The surface this binder covers is a strongly acidic patch on phenyloxazoline synthase MbtB from Rhodococcus. It consists of a loop and the helical turns on either side, where aspartates and glutamates surround a few hydrophobic side chains. The binder is a nanobody (VHH) of 124 residues. All structures and binding effects described here are inferred by computation, and none has been observed in an experiment.

Target sequence, possibly a single domain of the enzyme: MSSAPSTVPTRDRIRADVADVLDVPVTEIDDDANLLDEGMDSVRVMALVERWRADGVQVDLVDLVGEPTLDAWFEVTAAR

Starting nanobody: QVQLVESGGGLVQAGDSLTLSCAASGRTSSLYRMGWFRQHPGKEREFVASISLRVGATYYADSVKGRFTISRDDVKNMVYLQMNSLKPEDTAVYYCAATSGIRNGKRPERADYWGQGTQVTVSS

The two are predicted to dock like this:
């Protein structure tokens, strides 16, 4: 029997992870806001990459910094 | 509550410079970003510039890049808009705005607080 749990993150999980690294309430982040404008630096982005890769998500730094919004990151992580 | 008060508007000639000020008072520790919108006669408010109160990052509308500079004084809770090389097209009422979250700051409907506005008129 070979069955691993799904590693597709929920959109709420992605929002929560972003809110966590920024140290802000998740309810205060609009999905279309540019996260780099409010402190999403490369260290924090790499922390998210490492966290999501540990869960089996295929994601790279360049994918995230190119369009640094939750809306774009939902697509990059295939979040549901 | 937060109150925003603009000052520094007026009538100037094309090519002149002008500095707008926005004073924030009240529960200002709740603010994430302050910025400026402007409203041309008969048009909707449009984004001009903003600055993060968390990290100091700035953002500008394409129409003002290189001519306008936004800055802040952390101690006085002031935000300034230095407007250089003014053009008649810059004539508008300028509004200070602030947000209490990480918002799409280009959208006026996402601003939580507004000032009363200050008129800038640039004659040719």

Residues are numbered sequentially along each chain, without an antibody numbering scheme. In the starting model, all three CDRs reach the target. From CDR1, Tyr32 lies against the target's Val24 and Glu28, while Arg33 engages its Asp37 and Glu38. From CDR2, Ser52, Arg54 and Val55 gather around the target's Glu38, and Ala57 rests on its Asp37. CDR3 runs along the target loop, with Ile102 against the hydrophobic residues, Arg103 and Arg110 paired with the target's Asp30, and Asn104 and Arg107 at its Asp32.

Each mutant carries one change to the nanobody and is compared with the reference, the best design up to that point. The first reference is the starting sequence.

## Val55Asn

Scored Val55Asn. Predicted verdict: loss. In the reference, this CDR2 valine sits against the target's Glu38. Asparagine only grazes that residue and its neighbours Asp37 and Gly39. The likely cost is a snug nonpolar contact, given up for an amide that finds no steady hydrogen bond in return.

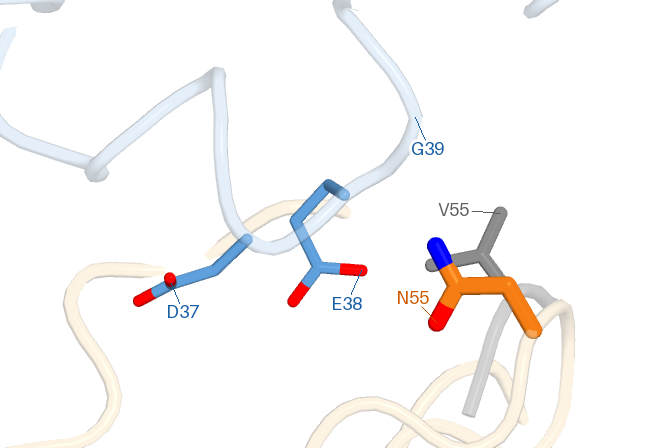
Val55Asn beside the target's Asp37, Glu38 and Gly39, with the old side chain in gray, the new one in orange and target residues in blue. Each close-up shows one of several predicted models, with close polar atoms joined by dashes; some don't hold up in repeat predictions, and the text doesn't count them.

## Arg103Gly

The Arg103Gly change is predicted to hurt binding badly. This CDR3 arginine lies along the target's Asp30 and forms a salt bridge with it. Glycine removes both the charge and the contact surface, and the mutant cannot be placed on the target with confidence. Added backbone flexibility in CDR3 may also contribute.

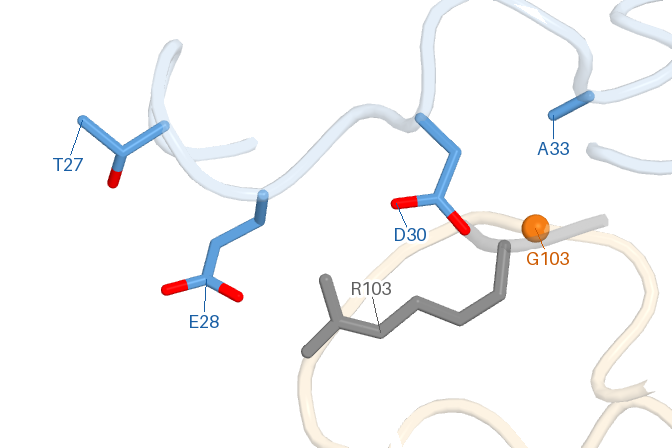
Arg103Gly with the target's Thr27, Glu28, Asp30 and Ala33.

## Arg103Tyr

Here Arg103Tyr is examined. Predicted binding to the target is greatly diminished by it, and again no reliable pose emerges. Tyrosine offers bulk and a hydrogen-bonding hydroxyl, but it cannot replace the salt bridge to the target's Asp30. Since a large neutral residue fares as poorly as glycine, positive charge is probably what this position needs.

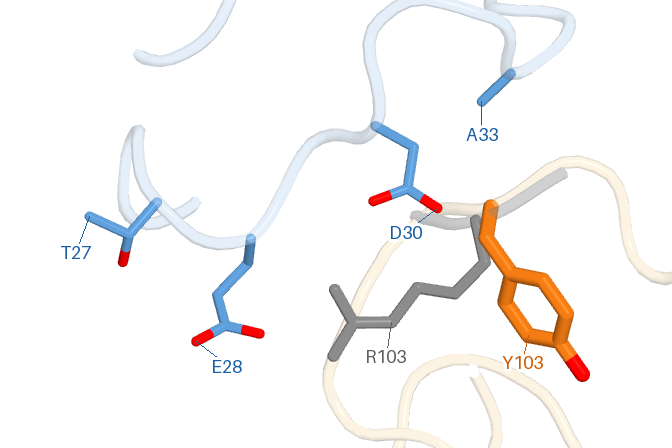
Arg103Tyr with the target's Thr27, Glu28, Asp30 and Ala33.

## Ser100Ile

Scored Ser100Ile. Predicted verdict: neutral. The CDR3 serine makes only glancing contact with the target's Glu28, and isoleucine does the same. The position seems too peripheral for a moderately larger hydrophobic side chain to add anything, and the reference keeps its serine.

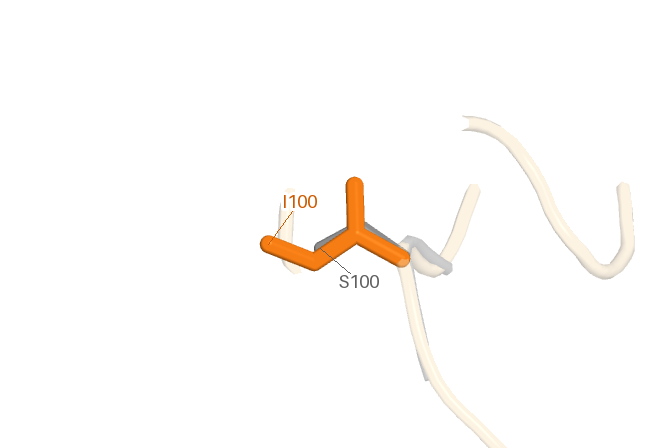
Ser100Ile, with no target residue close enough to be drawn.

## Ala57His

The Ala57His change hurts predicted binding. The CDR2 alanine rests against the target's Asp37, whereas histidine hydrogen-bonds to that residue and leans on the adjacent Leu36. The binder's Tyr59 also gains contact with Asp37.

These gains come with a rearrangement. The binder's Ser52 moves its hydrogen bond from the target's Glu38 to the Asp37 backbone, Arg33 loses its own bond to that backbone, and Tyr32 no longer lies against the target's Glu28. Fitting the ring in appears to disturb contacts worth more than those it adds.

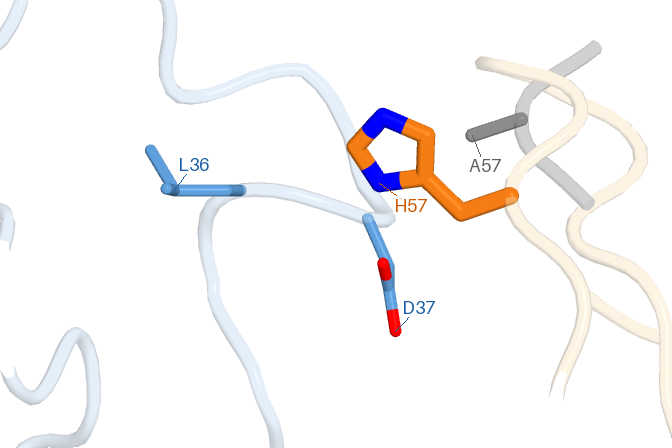
Ala57His next to the target's Leu36 and Asp37.

## Ala57Lys

Here Ala57Lys is examined. Modelled binding to the target is essentially unaffected by it. Lysine replaces the alanine's simple contact with a salt bridge to the target's Asp37, and the binder's Tyr59 again meets that aspartate. In CDR3, however, Arg103 fits less closely against the target's Asp30 and Asn104 lets go of its Asp32. The gains and losses may cancel, or an exposed salt bridge may be worth little against competing water. The change is not kept.

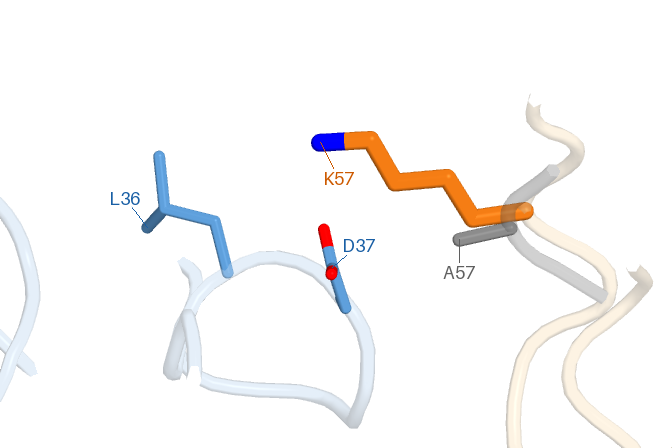
Ala57Lys next to the target's Leu36 and Asp37.

## Val55Pro

Scored Val55Pro. Predicted verdict: loss. Proline gives up the valine's contact with the target's Glu38 and only brushes its Asp37 and Gly39. The binder's neighbouring Arg54 also loses a hydrogen bond to the backbone of the target's Leu22, perhaps because proline constrains CDR2. New contacts from the binder's Tyr59 to Asp37 and Arg103 to Glu28 do not compensate. Both replacements for valine lose the fit against Glu38, which suggests that this fit matters.

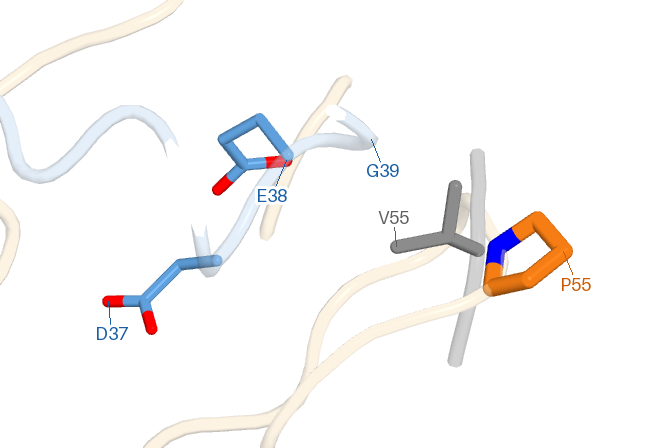
Val55Pro beside the target's Asp37, Glu38 and Gly39.

## Ile102Lys

The Ile102Lys change is expected to hurt binding severely, and it leaves no dependable model of the complex. In the reference, this CDR3 isoleucine nestles among the target's Val24, Ile29 and Glu38, while its backbone hydrogen-bonds to the backbone of Glu28 and Asp30. A positive charge might seem suited to an acidic target, but this spot is largely nonpolar. Lysine would probably have to shed water to enter it, and would fill it less well than a branched hydrocarbon.

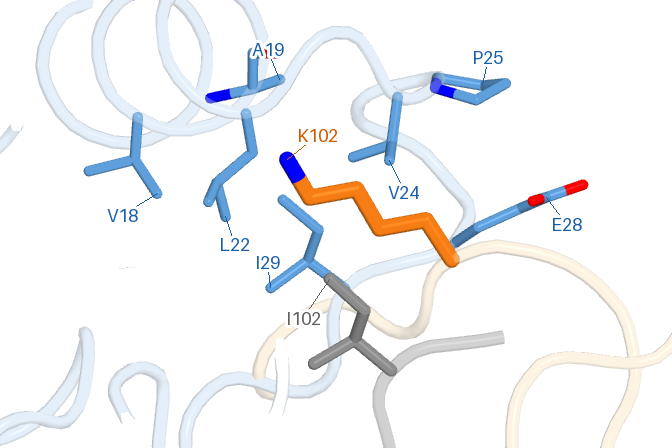
Ile102Lys laid onto the reference pose, among target residues including Leu22, Val24, Glu28 and Ile29.

## Ala57Gly

Here Ala57Gly is examined. Computed binding to the target is about the same with it. Glycine loses the alanine's contact with the target's Asp37, while the binder's Tyr59 settles against that aspartate and hydrogen-bonds to it. The methyl group appears dispensable. Position 57 thus accepts no side chain or a flexible one more readily than the histidine ring, and alanine stays.

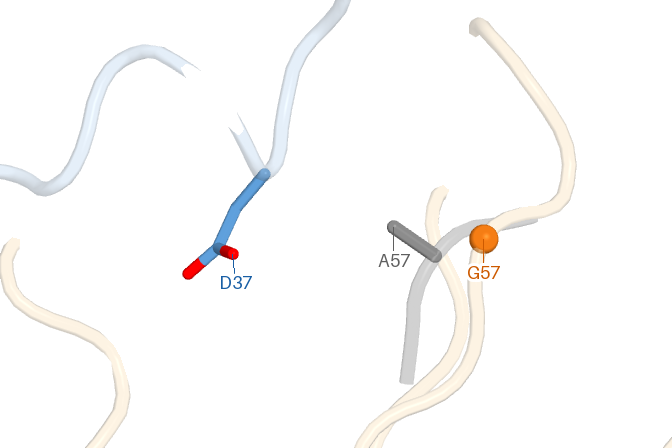
Ala57Gly near the target's Asp37.

## Ser100Trp

Scored Ser100Trp. Predicted verdict: loss. Despite its size, tryptophan skims the target's Glu28 just as serine does. Further along CDR3, Asn104 loses its contacts with the target's Asp32. That alone is a weak explanation, since the same contacts disappear in the neutral Ala57Lys mutant. The indole may crowd the loop in a way that the smaller isoleucine does not.

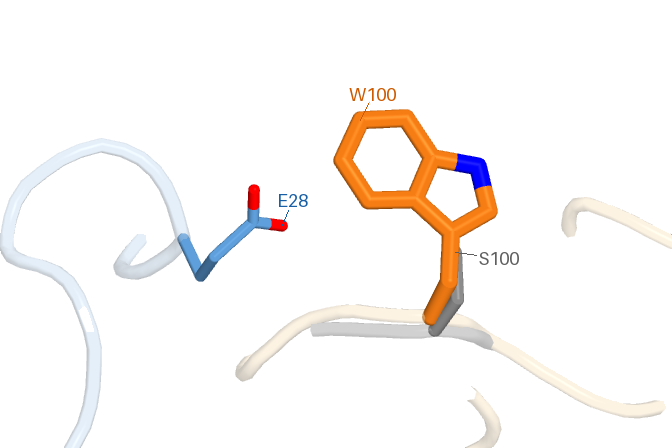
Ser100Trp near the target's Glu28.

## Arg110Gly

The Arg110Gly change is predicted to be neutral for binding. It removes a salt bridge from CDR3 to the target's Asp30, and glycine makes no lasting contact. The binder's Arg103 and Asn104 also sit less closely against the target's Asp30 and Asp32, respectively. Arg103 retains its salt bridge, which may make a second one to the same aspartate redundant. With nothing gained, Arg110 remains in the reference.

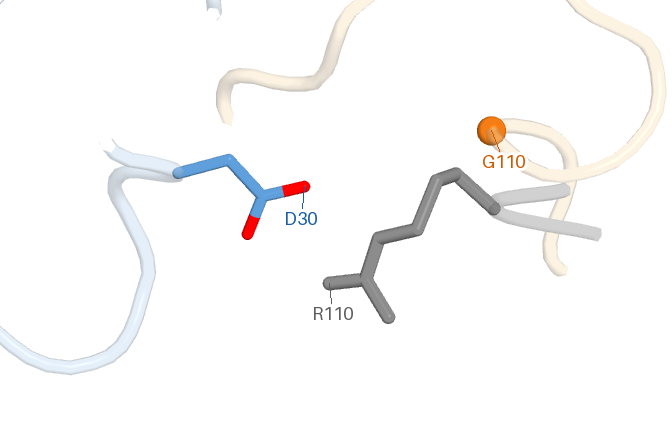
Arg110Gly near the target's Asp30.

## Gly101Arg

Here Gly101Arg is examined. Predicted binding to the target is enhanced by it. The CDR3 glycine has only a faint contact with the target's Glu28. Arginine stretches along that glutamate, hydrogen-bonds to the backbone of Thr27 and forms a salt bridge with Asp30. Its long aliphatic stem and charged tip both find partners, which plausibly accounts for the gain.

Other binder residues adjust. Arg110 switches its salt bridge from the target's Asp30 to Asp32, Asn104 loses its hydrogen bond to Asp32, and Tyr59 comes against the target's Asp37 and hydrogen-bonds to it. This mutant becomes the reference.

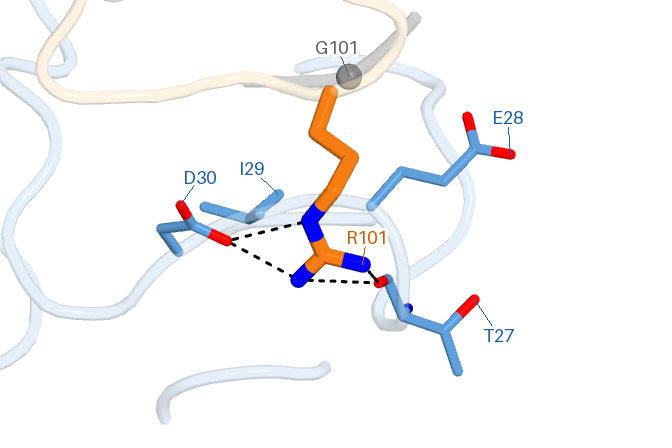
Gly101Arg along the target's Thr27, Glu28, Ile29 and Asp30.

## Tyr59Leu

Scored Tyr59Leu. Predicted verdict: gain. In the new reference, this CDR2 tyrosine both touches and hydrogen-bonds to the target's Asp37. Leucine keeps the contact without the hydrogen bond, so the contacts do not explain the improvement. Possibly the exposed bond is worth little and the smaller side chain fits more easily. The change is carried forward, and the reference now contains both Gly101Arg and Tyr59Leu.

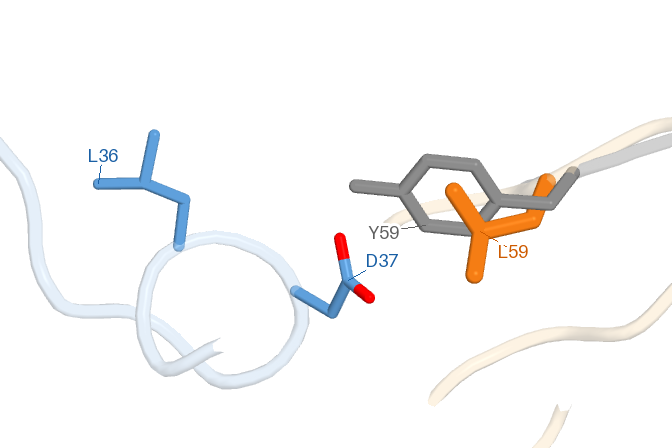
Tyr59Leu next to the target's Leu36 and Asp37.

## Arg33Phe

The Arg33Phe change sharply hurts predicted binding. This CDR1 arginine forms a salt bridge with the target's Glu38 and a hydrogen bond to the backbone of its Asp37. Phenylalanine can supply neither, and the mutant has no convincing bound pose. A nonpolar ring here would probably leave the carboxylate and the backbone carbonyl short of partners.

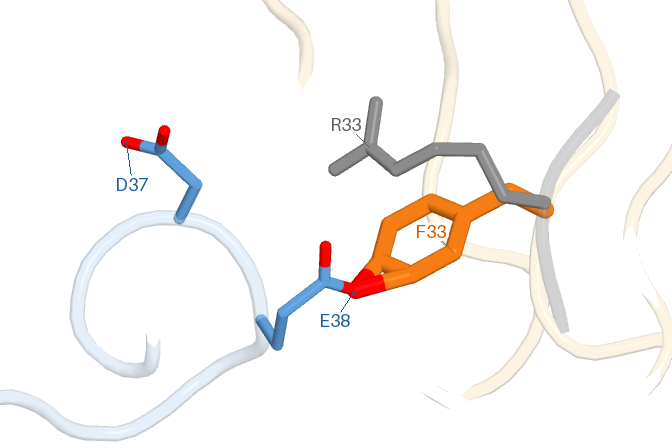
Arg33Phe facing the target's Asp37 and Glu38.

## Tyr32Ala

Here Tyr32Ala is examined. Expected binding to the target is greatly diminished by it. The binder's Tyr32, in CDR1, lays its ring against the target's Glu28 and hydrogen-bonds to that residue. Alanine is too short to do either, and the placement of the nanobody becomes uncertain. This mutant alone cannot separate the value of the ring from that of the hydroxyl.

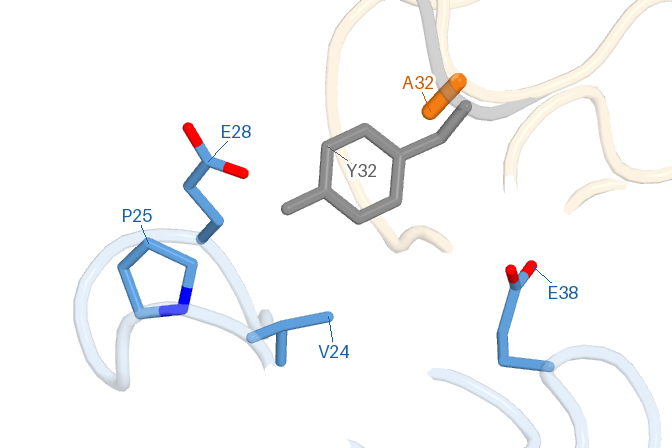
Tyr32Ala with the target's Val24, Pro25, Glu28 and Glu38.

## Tyr32Asn

Scored Tyr32Asn. Predicted verdict: large loss. Asparagine does form a hydrogen bond, but with the target's Glu38, and the tyrosine's contacts with Glu28 are gone. The binder's Ser52 meanwhile loses its own bond to Glu38. The shorter polar side chain seems merely to take over an existing partner while leaving Glu28 unattended.

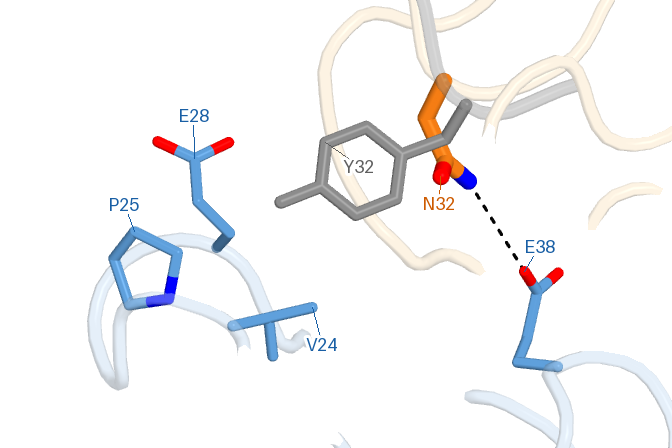
Tyr32Asn with the target's Val24, Pro25, Glu28 and Glu38.

## Tyr32Thr

The Tyr32Thr change is computed to hurt binding heavily, with no well-defined pose. Threonine retains a hydroxyl, but holds it close to the backbone, probably out of reach of the target's Glu28. It also lacks the flat surface that tyrosine sets against that glutamate.

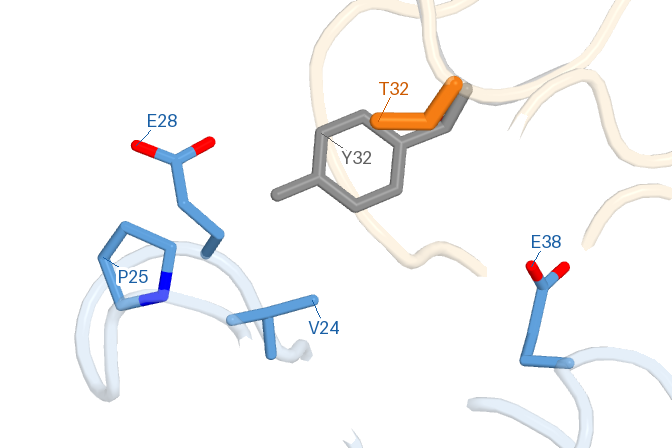
Tyr32Thr with the target's Val24, Pro25, Glu28 and Glu38.

## Tyr32Trp

Here Tyr32Trp is examined. Predicted binding to the target is strongly diminished by it, and the complex cannot be modelled reliably. Tryptophan is aromatic and can donate a hydrogen bond, but it is wider than tyrosine and its donor points elsewhere. Together with the smaller replacements, this suggests that contact with the target's Glu28 depends on tyrosine's particular shape and reach.

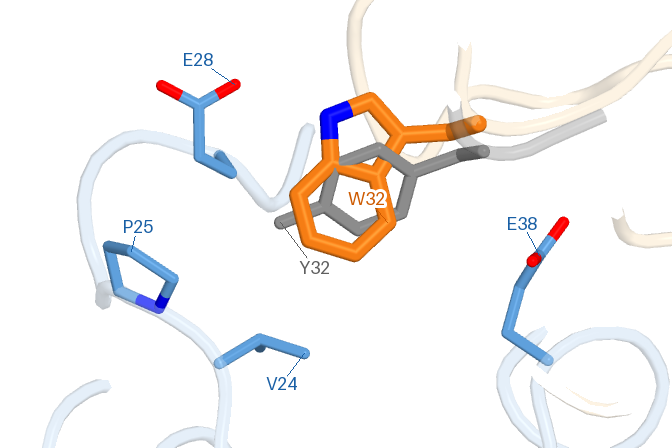
Tyr32Trp with the target's Val24, Pro25, Glu28 and Glu38.

## Ser52Arg

Scored Ser52Arg. Predicted verdict: large loss. The CDR2 serine hydrogen-bonds to the target's Glu38, and with arginine in its place no trustworthy pose is found. That glutamate already pairs with the binder's Arg33 and Arg54, so another long cation probably meets both crowding and repulsion. The reference keeps its serine.

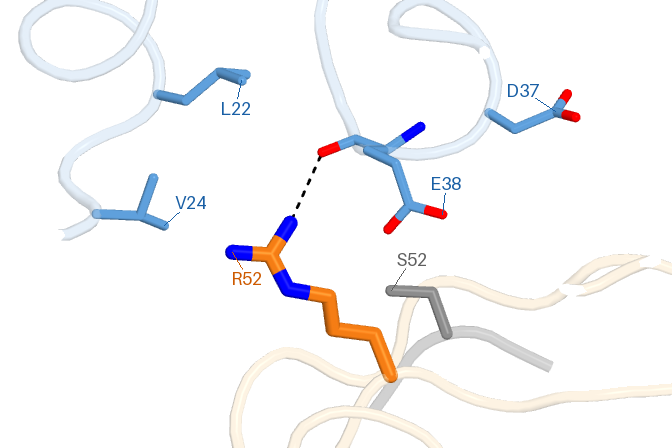
Ser52Arg with the target's Leu22, Val24, Asp37 and Glu38.

## The resulting design

The best design combines Gly101Arg and Tyr59Leu. It is predicted to bind far better than the starting nanobody, and its interface is modelled with confidence.

Final sequence: QVQLVESGGGLVQAGDSLTLSCAASGRTSSLYRMGWFRQHPGKEREFVASISLRVGATLYADSVKGRFTISRDDVKNMVYLQMNSLKPEDTAVYYCAATSRIRNGKRPERADYWGQGTQVTVSS

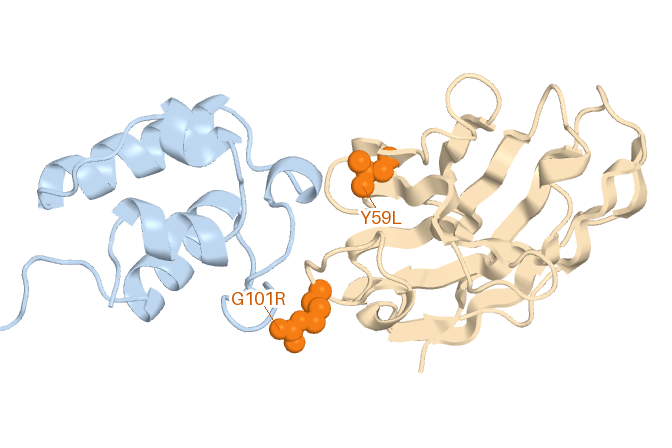
The whole final complex, with the target in pale blue, the binder in pale orange and the side chains that differ from the start as orange spheres.

## What the target wants

The predictions favor a hydrophobic anchor surrounded by well-placed positive charges. The anchor is the binder's Ile102, which fits against the target's Val24 and Ile29 and pairs backbone to backbone with the loop. On either side, Arg101 and Arg103 engage the target's Asp30, with Arg101 also reaching Thr27 and Glu28. The binder's Arg110 bridges to the target's Asp30 and Asp32 in the final model, though it appeared dispensable in the starting design.

The target's Glu28 is best served by tyrosine at binder position 32. Its Glu38 calls for arginine at position 33, a small hydrogen-bond donor at 52 and valine at 55, with the untested Arg54 adding another salt bridge. Against the target's Asp37, leucine is preferred to tyrosine at binder position 59.

The changes to avoid are those that remove the charge at binder positions 33 or 103, introduce one at 102, crowd 52, or replace Tyr32 or Val55. Positions 57 and 100 are more forgiving, but the ring side chains tried there lower predicted binding. Even on this acidic surface, an added positive charge is favored only where it appears to have room and makes several contacts at once.